The binder, a nanobody, covers a mostly helical surface of its target, the Cry1Ac domain D-VI-related protein from Enterococcus hirae; the sequence shown may be only one domain of it. Two kinds of chemistry meet there: a helical face with acidic Glu16 and Glu19, joined by Glu44 from another helix, and a neighbouring stretch, Asn22 to Thr26, that offers backbone groups for hydrogen bonding.

Target: LESTNSVDSAVQNAVEAVEAVNNLFTDNTYTTLSPNTTTETIKEARTLILKAVGKCDIVHLSNLCKKAESLLALSVHL

Starting nanobody: QVQLVESGGGLVQAGGSLRLSCAASGRISSDYSFGWFRQAPGKEREIVGAISLYYDTTYYADSVRGRVTISRDYAQNTVYLQMNSLKPEDTAVYYCAAVHYRGIARLRRPEKYAYWGQGTQVTVSS

Modelled complex:
């Protein structure tokens, strides 16, 4: 449900994008993927970044998504 | 694996108060967030509020605004829902839910949560 008028939807979009990207990793060192991270959670994070254009650091967040994709591909859960 | 057990439900008169507890066991850390949900007969399960253990922040649904408080016991892996000024409309089964996730901005819908308790009935009589 939407927030009150004191909370801009663009700001909410930015908060959601940052939160989703951070949660791809176990902590904010961005070195280890969360056990819950999948191709789909990374795709969701990228979608949220697009919704937050103009309110978030798109380059930084997109680079973290790229890192998550690379780490997932290197996962030998073979 | 995380297990959740709710307690504290029961029958209370309108205007009264109840405190629900959610005892968590298993692998729990500050990287978990908790939500309280409720479901009245014939209705969809709806959020009451949520707490992020990582940021120690809370969210409350508008329907309970000003009447509930979510808190945690740092030593006991227990999350509480304090409900005041209860109304017959608050009658529902209340559920505790948890997920390995930092923050609560995206945790307003039940499908975002991985672990669920079995629920505790709260009945508010007039």
């Amino acid at each position: 449900l939407e927030s009150t008028n004191s909370v801009d939807s663009a700001v909410q979009n930015a908060v959601e994008a940052v939160e989703a990207v951070n949660n791809l990793f176990t902590d904010n060192t961005y070195t280890t993927l969360s056990p819950n991270t999948t191709t789909e959670t990374i795709k969701e994070a990228r979608t949220l970044i697009l919704k937050a254009v103009g309110k978030c650091d798109i380059v930084h967040l997109s680079n973290l998504c790229k890192k998550a994709e690379s780490l997932l591909a290197l996962s030998v859960h073979l | 694996q995380v297990q959740l057990v709710e307690s504290g439900g029961g029958l209370v008169q309108a205007g009264g108060s109840l405190r629900l507890s959610c005892a968590a066991s298993g692998r729990i850390s500050s990287d978990y967030s908790f939500g309280w949900f409720r479901q009245a007969p014939g209705k969809e399960r709806e959020i009451v509020g949520a707490i992020s253990l990582y940021y120690d922040t809370t969210y409350y649904a508008d329907s309970v605004r000003g009447r509930v408080t979510i808190s945690r016991d740092y030593a006991q892996n227990t999350v509480y829902l304090q409900m005041n000024s209860l109304k017959p409309e608050d009658t529902a089964v209340y559920y505790c839910a948890a997920v390995h996730y930092r923050g609560i901005a995206r945790l307003r819908r039940p499908e975002k949560y991985a672990y669920w308790g079995q629920g505790t009935q709260v009945t508010v009589s007039s």

Residues are numbered sequentially along each chain. In the starting model, CDR3 did most of the work. The side chain of Tyr101 hydrogen-bonded to target Glu19, and that of Arg102 reached the backbone of Asn22, Phe25 and Thr26. Ile104, Ala105 and Arg106 each made a backbone hydrogen bond to Glu19, and Arg106 also formed a salt bridge with Glu44.

Structures and outcomes alike are computer predictions; nothing here has been measured. Each mutant was compared with the incumbent, the best design so far.

## Trial 1: p.Tyr55Phe/p.Arg102Thr

Scored the p.Tyr55Phe/p.Arg102Thr mutant; predicted verdict: strongly detrimental. In the incumbent, Tyr55 in CDR2 only grazed target Asn22, while the Arg102 side chain held the backbone of Asn22, Phe25 and Thr26. The mutant gave no trustworthy binding arrangement. Threonine is probably too short to replace arginine's reach, though the two changes were not separated. The starting design remained the incumbent.

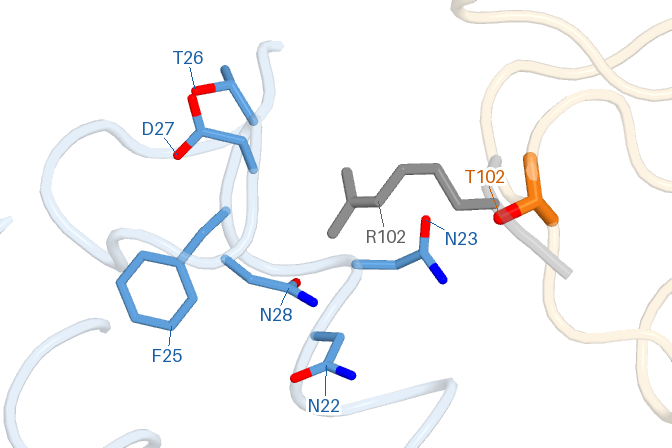
Binder p.Arg102Thr laid onto the earlier design's pose, with the old side chain gray, the new one orange and target residues Asn22 to Asn28 blue. The close-ups each come from a single predicted structure, whose polar contacts are dashed; the text goes by what most predictions agree on, which may be fewer bonds.

## Trial 2: p.Tyr101Gln/p.Arg102Ser

p.Tyr101Gln/p.Arg102Ser is worth a look, because it was predicted to impair binding to the target severely. Tyr101 had packed on Glu19 and Asn23 as well as hydrogen-bonding to Glu19, and Arg102 made the backbone contacts described above. No reliable pose came back. The likely reason is the joint loss of an aromatic surface and a long, charged side chain; neither loss was tested alone. Neither change was kept.

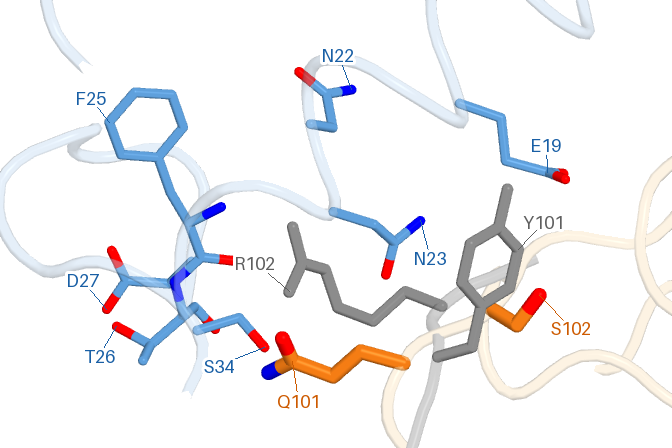
Binder p.Tyr101Gln and p.Arg102Ser laid onto the earlier design's pose, near target Glu19, Asn22, Asn23 and Phe25.

## Trial 3: p.His100Gln

Our model suggested that p.His100Gln enhances recognition of the target. His100, early in CDR3, had lightly touched target Ser34 and Asn36; Gln100 kept only a light touch on Asn36. Those contacts do not explain the predicted gain. The change was carried forward, making this mutant the new incumbent.

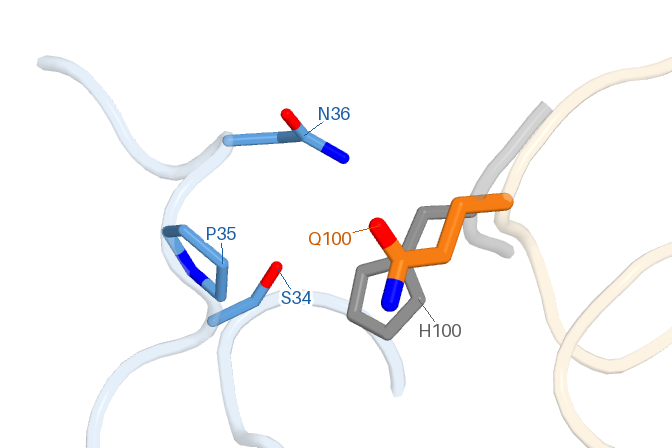
Binder p.His100Gln beside target Ser34, Pro35 and Asn36.

## Trial 4: p.Ile104Tyr

After p.Ile104Tyr, the predicted affinity for the target was much lower. Ile104 sits mid-CDR3, where its backbone hydrogen-bonded to Glu19. With tyrosine there, the model found no dependable placement. A larger side chain may have needed the loop to adjust, but the contacts cannot confirm that. Ile104 stayed in the incumbent.

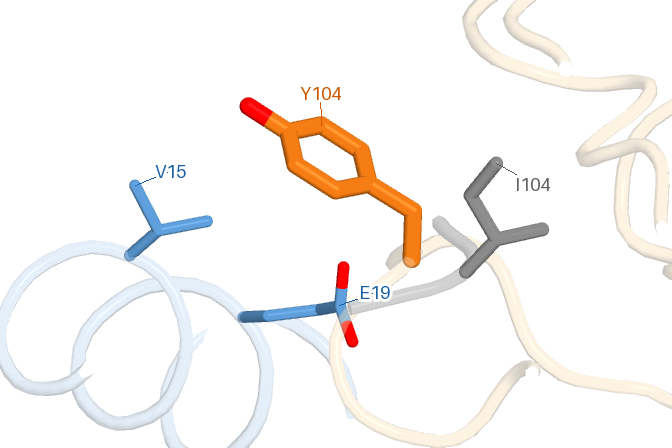
Binder p.Ile104Tyr laid onto the earlier design's pose, near target Val15 and Glu19.

## Trial 5: p.Ala105Asn

Here's my read on p.Ala105Asn: probably a large loss in affinity, by the model's prediction. Ala105 lay against the helix, its backbone hydrogen-bonding to target Gln12 and Glu19. The asparagine mutant had no credible pose. Its bulkier polar side chain may have fitted poorly in a close backbone contact. Alanine was retained.

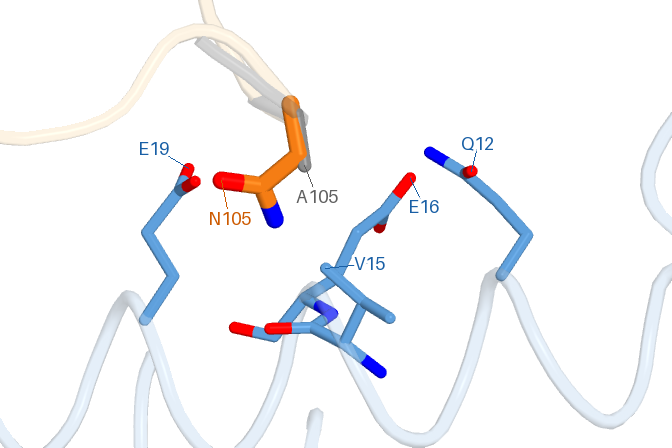
Binder p.Ala105Asn laid onto the earlier design's pose, near target Gln12, Val15, Glu16 and Glu19.

## Trial 6: p.Tyr55Ser/p.Gly103Glu

Our model estimated that p.Tyr55Ser/p.Gly103Glu greatly diminished binding. Tyr55 had only brushed Asn22, and Gly103 only brushed Glu19. The interface could not be placed with confidence once both had changed. Putting a negative glutamate beside the target's negative Glu19 probably caused repulsion, although the serine change could also have contributed. The incumbent was unchanged.

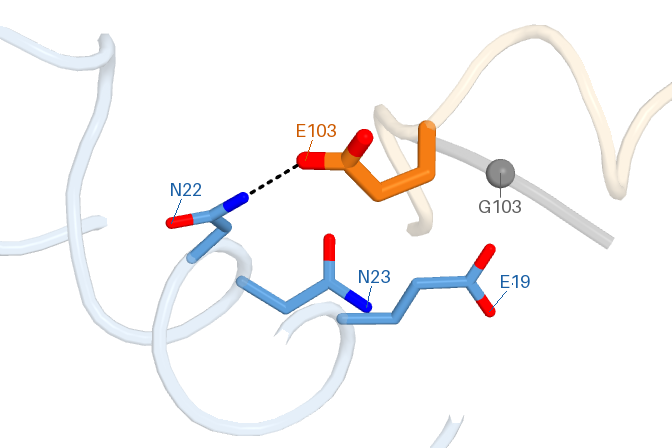
Binder p.Gly103Glu near target Glu19, Asn22 and Asn23.

## Trial 7: p.Ala105Tyr

Scored the p.Ala105Tyr mutant; predicted verdict: detrimental. This time the interface remained visible. Tyr105 packed on target Val15 and kept its backbone hydrogen bond to Glu19, but the backbone bond to Gln12 was gone. The new aromatic packing apparently did not repay the cost of fitting a large side chain. Ala105 stayed.

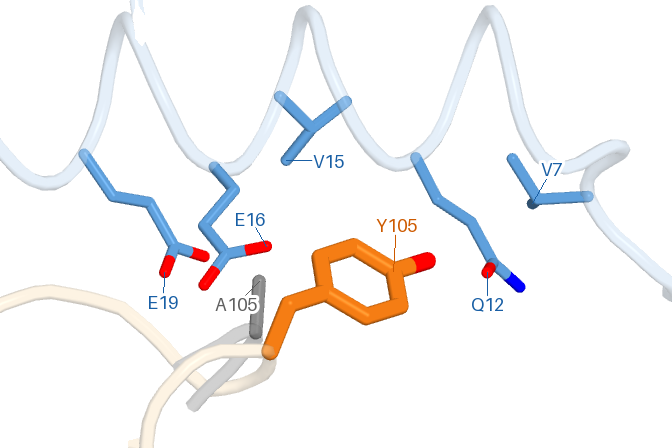
Binder p.Ala105Tyr near target Val7, Gln12, Val15, Glu16 and Glu19.

## Trial 8: p.Ile104Tyr/p.Tyr113Val

p.Ile104Tyr/p.Tyr113Val is worth a look, because it was predicted to improve binding to the target. Tyr104 now hydrogen-bonded to Gln12, packed on Val15 and kept its backbone bond to Glu19. Position 113, late in CDR3, touched no target residue before or after.

The pose shifted: Tyr55 gained a hydrogen bond to Asn22, Tyr59 packed on Gln12, and Tyr101 exchanged its Glu19 bond for one to the backbone of Ala20. Tyrosine's mix of aromatic surface and polar hydroxyl suits Gln12 and Val15. But p.Ile104Tyr had failed alone against this same incumbent, so the predicted gain belongs to the pair. Both changes were carried forward.

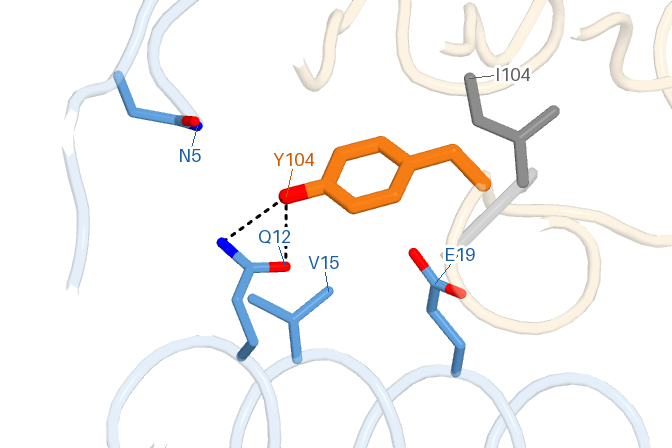
Binder p.Ile104Tyr near target Asn5, Gln12, Val15 and Glu19.

## Trial 9: p.Tyr55Asn/p.Tyr104Phe

Our model suggested that p.Tyr55Asn/p.Tyr104Phe hinders recognition of the target. Tyr55 had packed on Leu1 and hydrogen-bonded to Asn22; Asn55 did neither steadily. Phe104 kept the backbone bond to Glu19 but lost the bond to Gln12 and the packing on Val15. Phenylalanine has no hydroxyl, which probably accounts for the lost Gln12 bond.

Elsewhere, Gln100 gained a hydrogen bond to Asn36, while Tyr59 came away from Gln12. The share of each change is unknown, and neither was adopted.

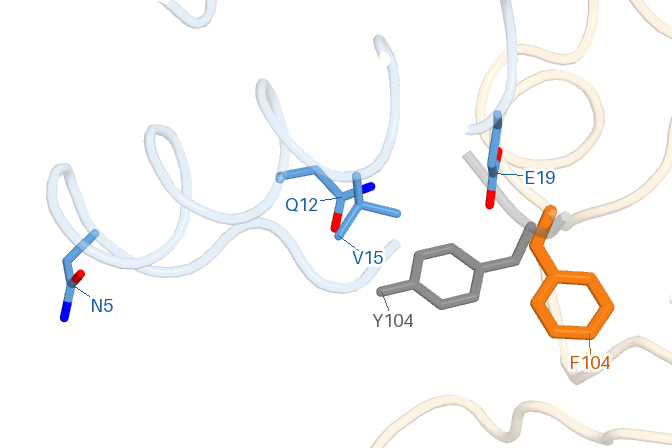
Binder p.Tyr104Phe near target Asn5, Gln12, Val15 and Glu19.

## Trial 10: p.Tyr54Ser

After p.Tyr54Ser, the predicted affinity for the target was about the same. Neither Tyr54, in CDR2, nor its serine replacement made a steady target contact, which fits a small effect. The pose did move, bringing binder Asp62 near target Asp8, an unfavourable pairing of like charges. The incumbent kept Tyr54.

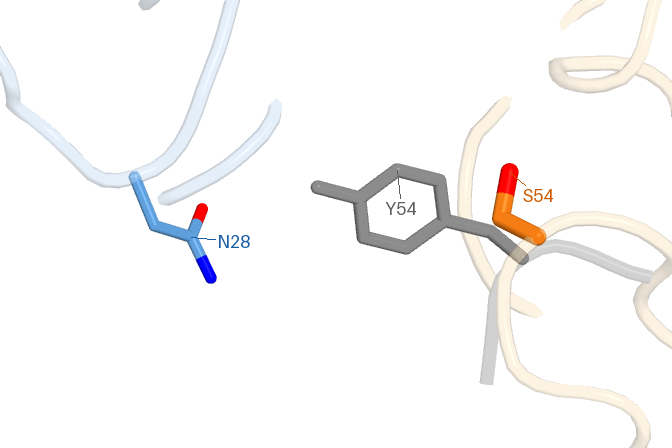
Binder p.Tyr54Ser near target Asn28.

## Trial 11: p.Tyr55Pro/p.Ala105Ser

Here's my read on p.Tyr55Pro/p.Ala105Ser: probably a gain in affinity, as predicted. Pro55 gave up the contacts with Leu1 and Asn22. Ser105 kept alanine's packing on Glu16 and backbone bond to Glu19, then added a side-chain hydrogen bond to Glu19.

In the shifted pose, Tyr104 also packed on Gln12 and Arg109 moved away from like-charged Lys51, though Asp62 came close to Asp8. A small hydroxyl beside an acidic residue is a plausible source of the gain, but the changes were not tested apart. Both entered the new incumbent.

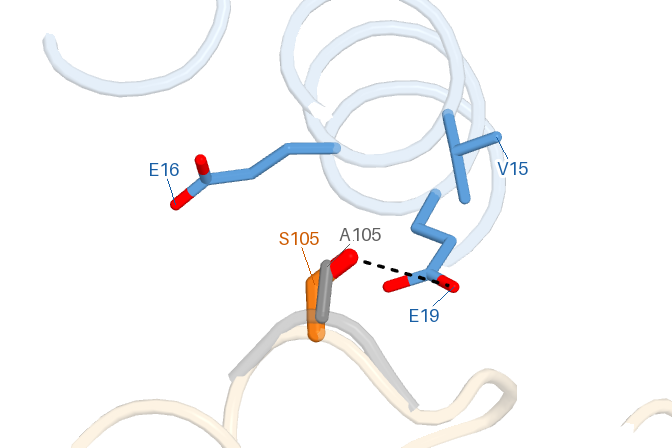
Binder p.Ala105Ser near target Val15, Glu16 and Glu19.

## Trial 12: p.Tyr104Glu/p.Arg106Asn

Our model estimated that p.Tyr104Glu/p.Arg106Asn sharply diminished binding. Tyr104 had been bonding to Gln12 and packing on Gln12 and Val15, while Arg106 lightly touched Glu19 and Glu44. The mutant's pose was not reliable. Adding a negative charge and removing a positive one probably suits this acidic surface badly, with the two effects inseparable here. The incumbent stood.

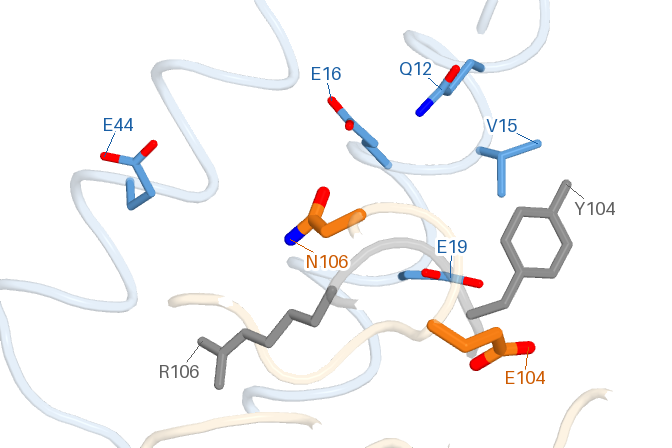
Binder p.Tyr104Glu and p.Arg106Asn near target Gln12, Val15, Glu16, Glu19 and Glu44.

## Trial 13: p.Tyr54Leu/p.Ser105Met

Scored the p.Tyr54Leu/p.Ser105Met mutant; predicted verdict: detrimental. Tyr54 had only skimmed Asn28, and Leu54 made no steady contact. Met105 packed more widely, on Gln12, Val15, Glu16 and Glu19, but could not replace serine's side-chain hydrogen bond to Glu19. That lost polar contact may have mattered more than the added packing.

Arg108 gained a bond to Gln12, while Tyr59 and Tyr104 stopped packing there. Neither change was retained.

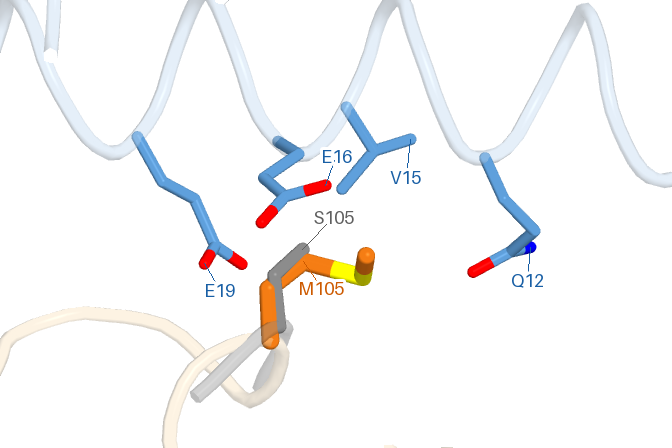
Binder p.Ser105Met near target Gln12, Val15, Glu16 and Glu19.

## Trial 14: p.Ser105Arg/p.Arg108Asn

p.Ser105Arg/p.Arg108Asn is worth a look, because it was predicted to impair binding to the target severely. Arg105 formed a salt bridge with Glu19 and a hydrogen bond to Gln12, yet the backbone bond to Glu19 disappeared. Asn108 lost Arg108's packing on Gln12, Tyr59 lost its packing there too, and Tyr104 lost its Gln12 bond.

The bulk of arginine may have displaced the loop, so that a new charge pair did not compensate. The separate effects remain unknown, and the incumbent was kept.

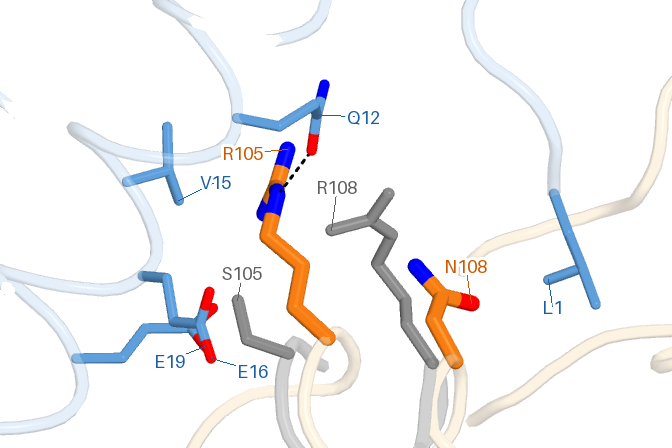
Binder p.Ser105Arg and p.Arg108Asn near target Leu1, Gln12, Val15, Glu16 and Glu19.

## Trial 15: p.Lys112Gly

Our model suggested that p.Lys112Gly does not appreciably affect recognition of the target. Lys112, near the end of CDR3, had formed a salt bridge with Glu44; glycine had no side chain to do so, and the pose shifted. That charge pair therefore seems to have added little to the prediction. Lys112 remained in the incumbent.

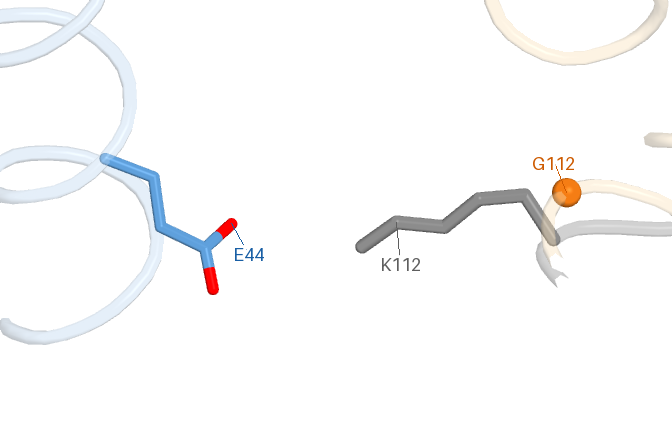
Binder p.Lys112Gly near target Glu44.

## Trial 16: p.Arg106Asn/p.Lys112Met

After p.Arg106Asn/p.Lys112Met, the predicted affinity for the target was much lower. Arg106 had lightly touched Glu19 and Glu44, and Lys112 had bridged to Glu44. The mutant yielded no confident placement. Losing two positive charges near acidic residues may have hurt, but the pair does not show which change mattered. Neither was kept.

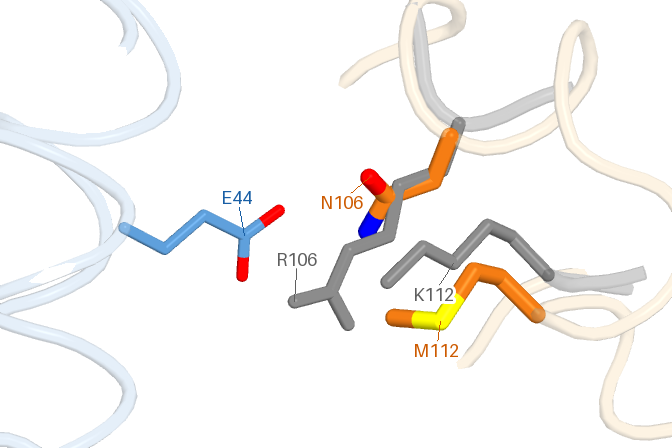
Binder p.Arg106Asn and p.Lys112Met laid onto the earlier design's pose, near target Glu44.

## The overall best

The best design was the mutant from Trial 11, carrying p.Tyr55Pro, p.His100Gln, p.Ile104Tyr, p.Ala105Ser and p.Tyr113Val. It was predicted to bind far better than the starting design, with moderate confidence in its modelled interface.

Final nanobody: QVQLVESGGGLVQAGGSLRLSCAASGRISSDYSFGWFRQAPGKEREIVGAISLYPDTTYYADSVRGRVTISRDYAQNTVYLQMNSLKPEDTAVYYCAAVQYRGYSRLRRPEKVAYWGQGTQVTVSS

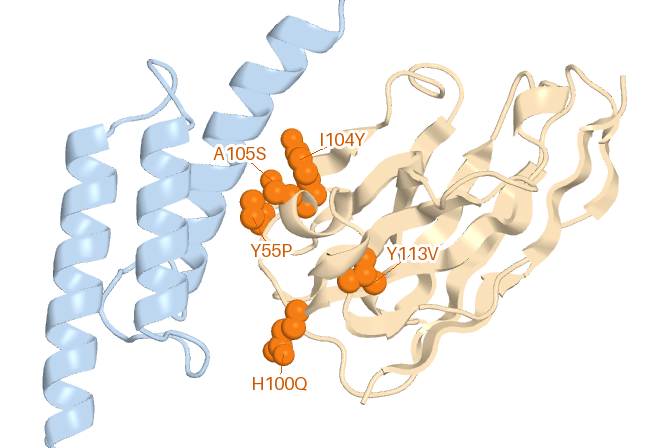
The whole final complex, with the target pale blue, the binder pale orange and the side chains changed from the start shown as orange spheres.

## What this target wants from a binder

The predictions favor a CDR3-led interface. At 101 and 102, they favor keeping the aromatic tyrosine and the long arginine: Tyr101 packs on Glu19 and Asn23, and Arg102 reaches the backbone of Asn22 and Phe25. Both replacements of Arg102 failed, though always alongside another change.

At 104, tyrosine suits Gln12 and Val15, but was favored only together with Val113. At 105, keep the side chain small: serine fared well alongside Pro55, while asparagine and tyrosine failed alone and methionine and arginine failed in pairs. Avoid new acids facing Glu16 and Glu19; both glutamate mutants fared badly, again in combinations.

Keep Arg106 until it is tested alone. Lys112 looks more negotiable, since glycine was tolerated, and so does Tyr54, since serine was. Gln100 is favored for reasons the contacts do not reveal. Asp62, close to target Asp8, remains an untested concern.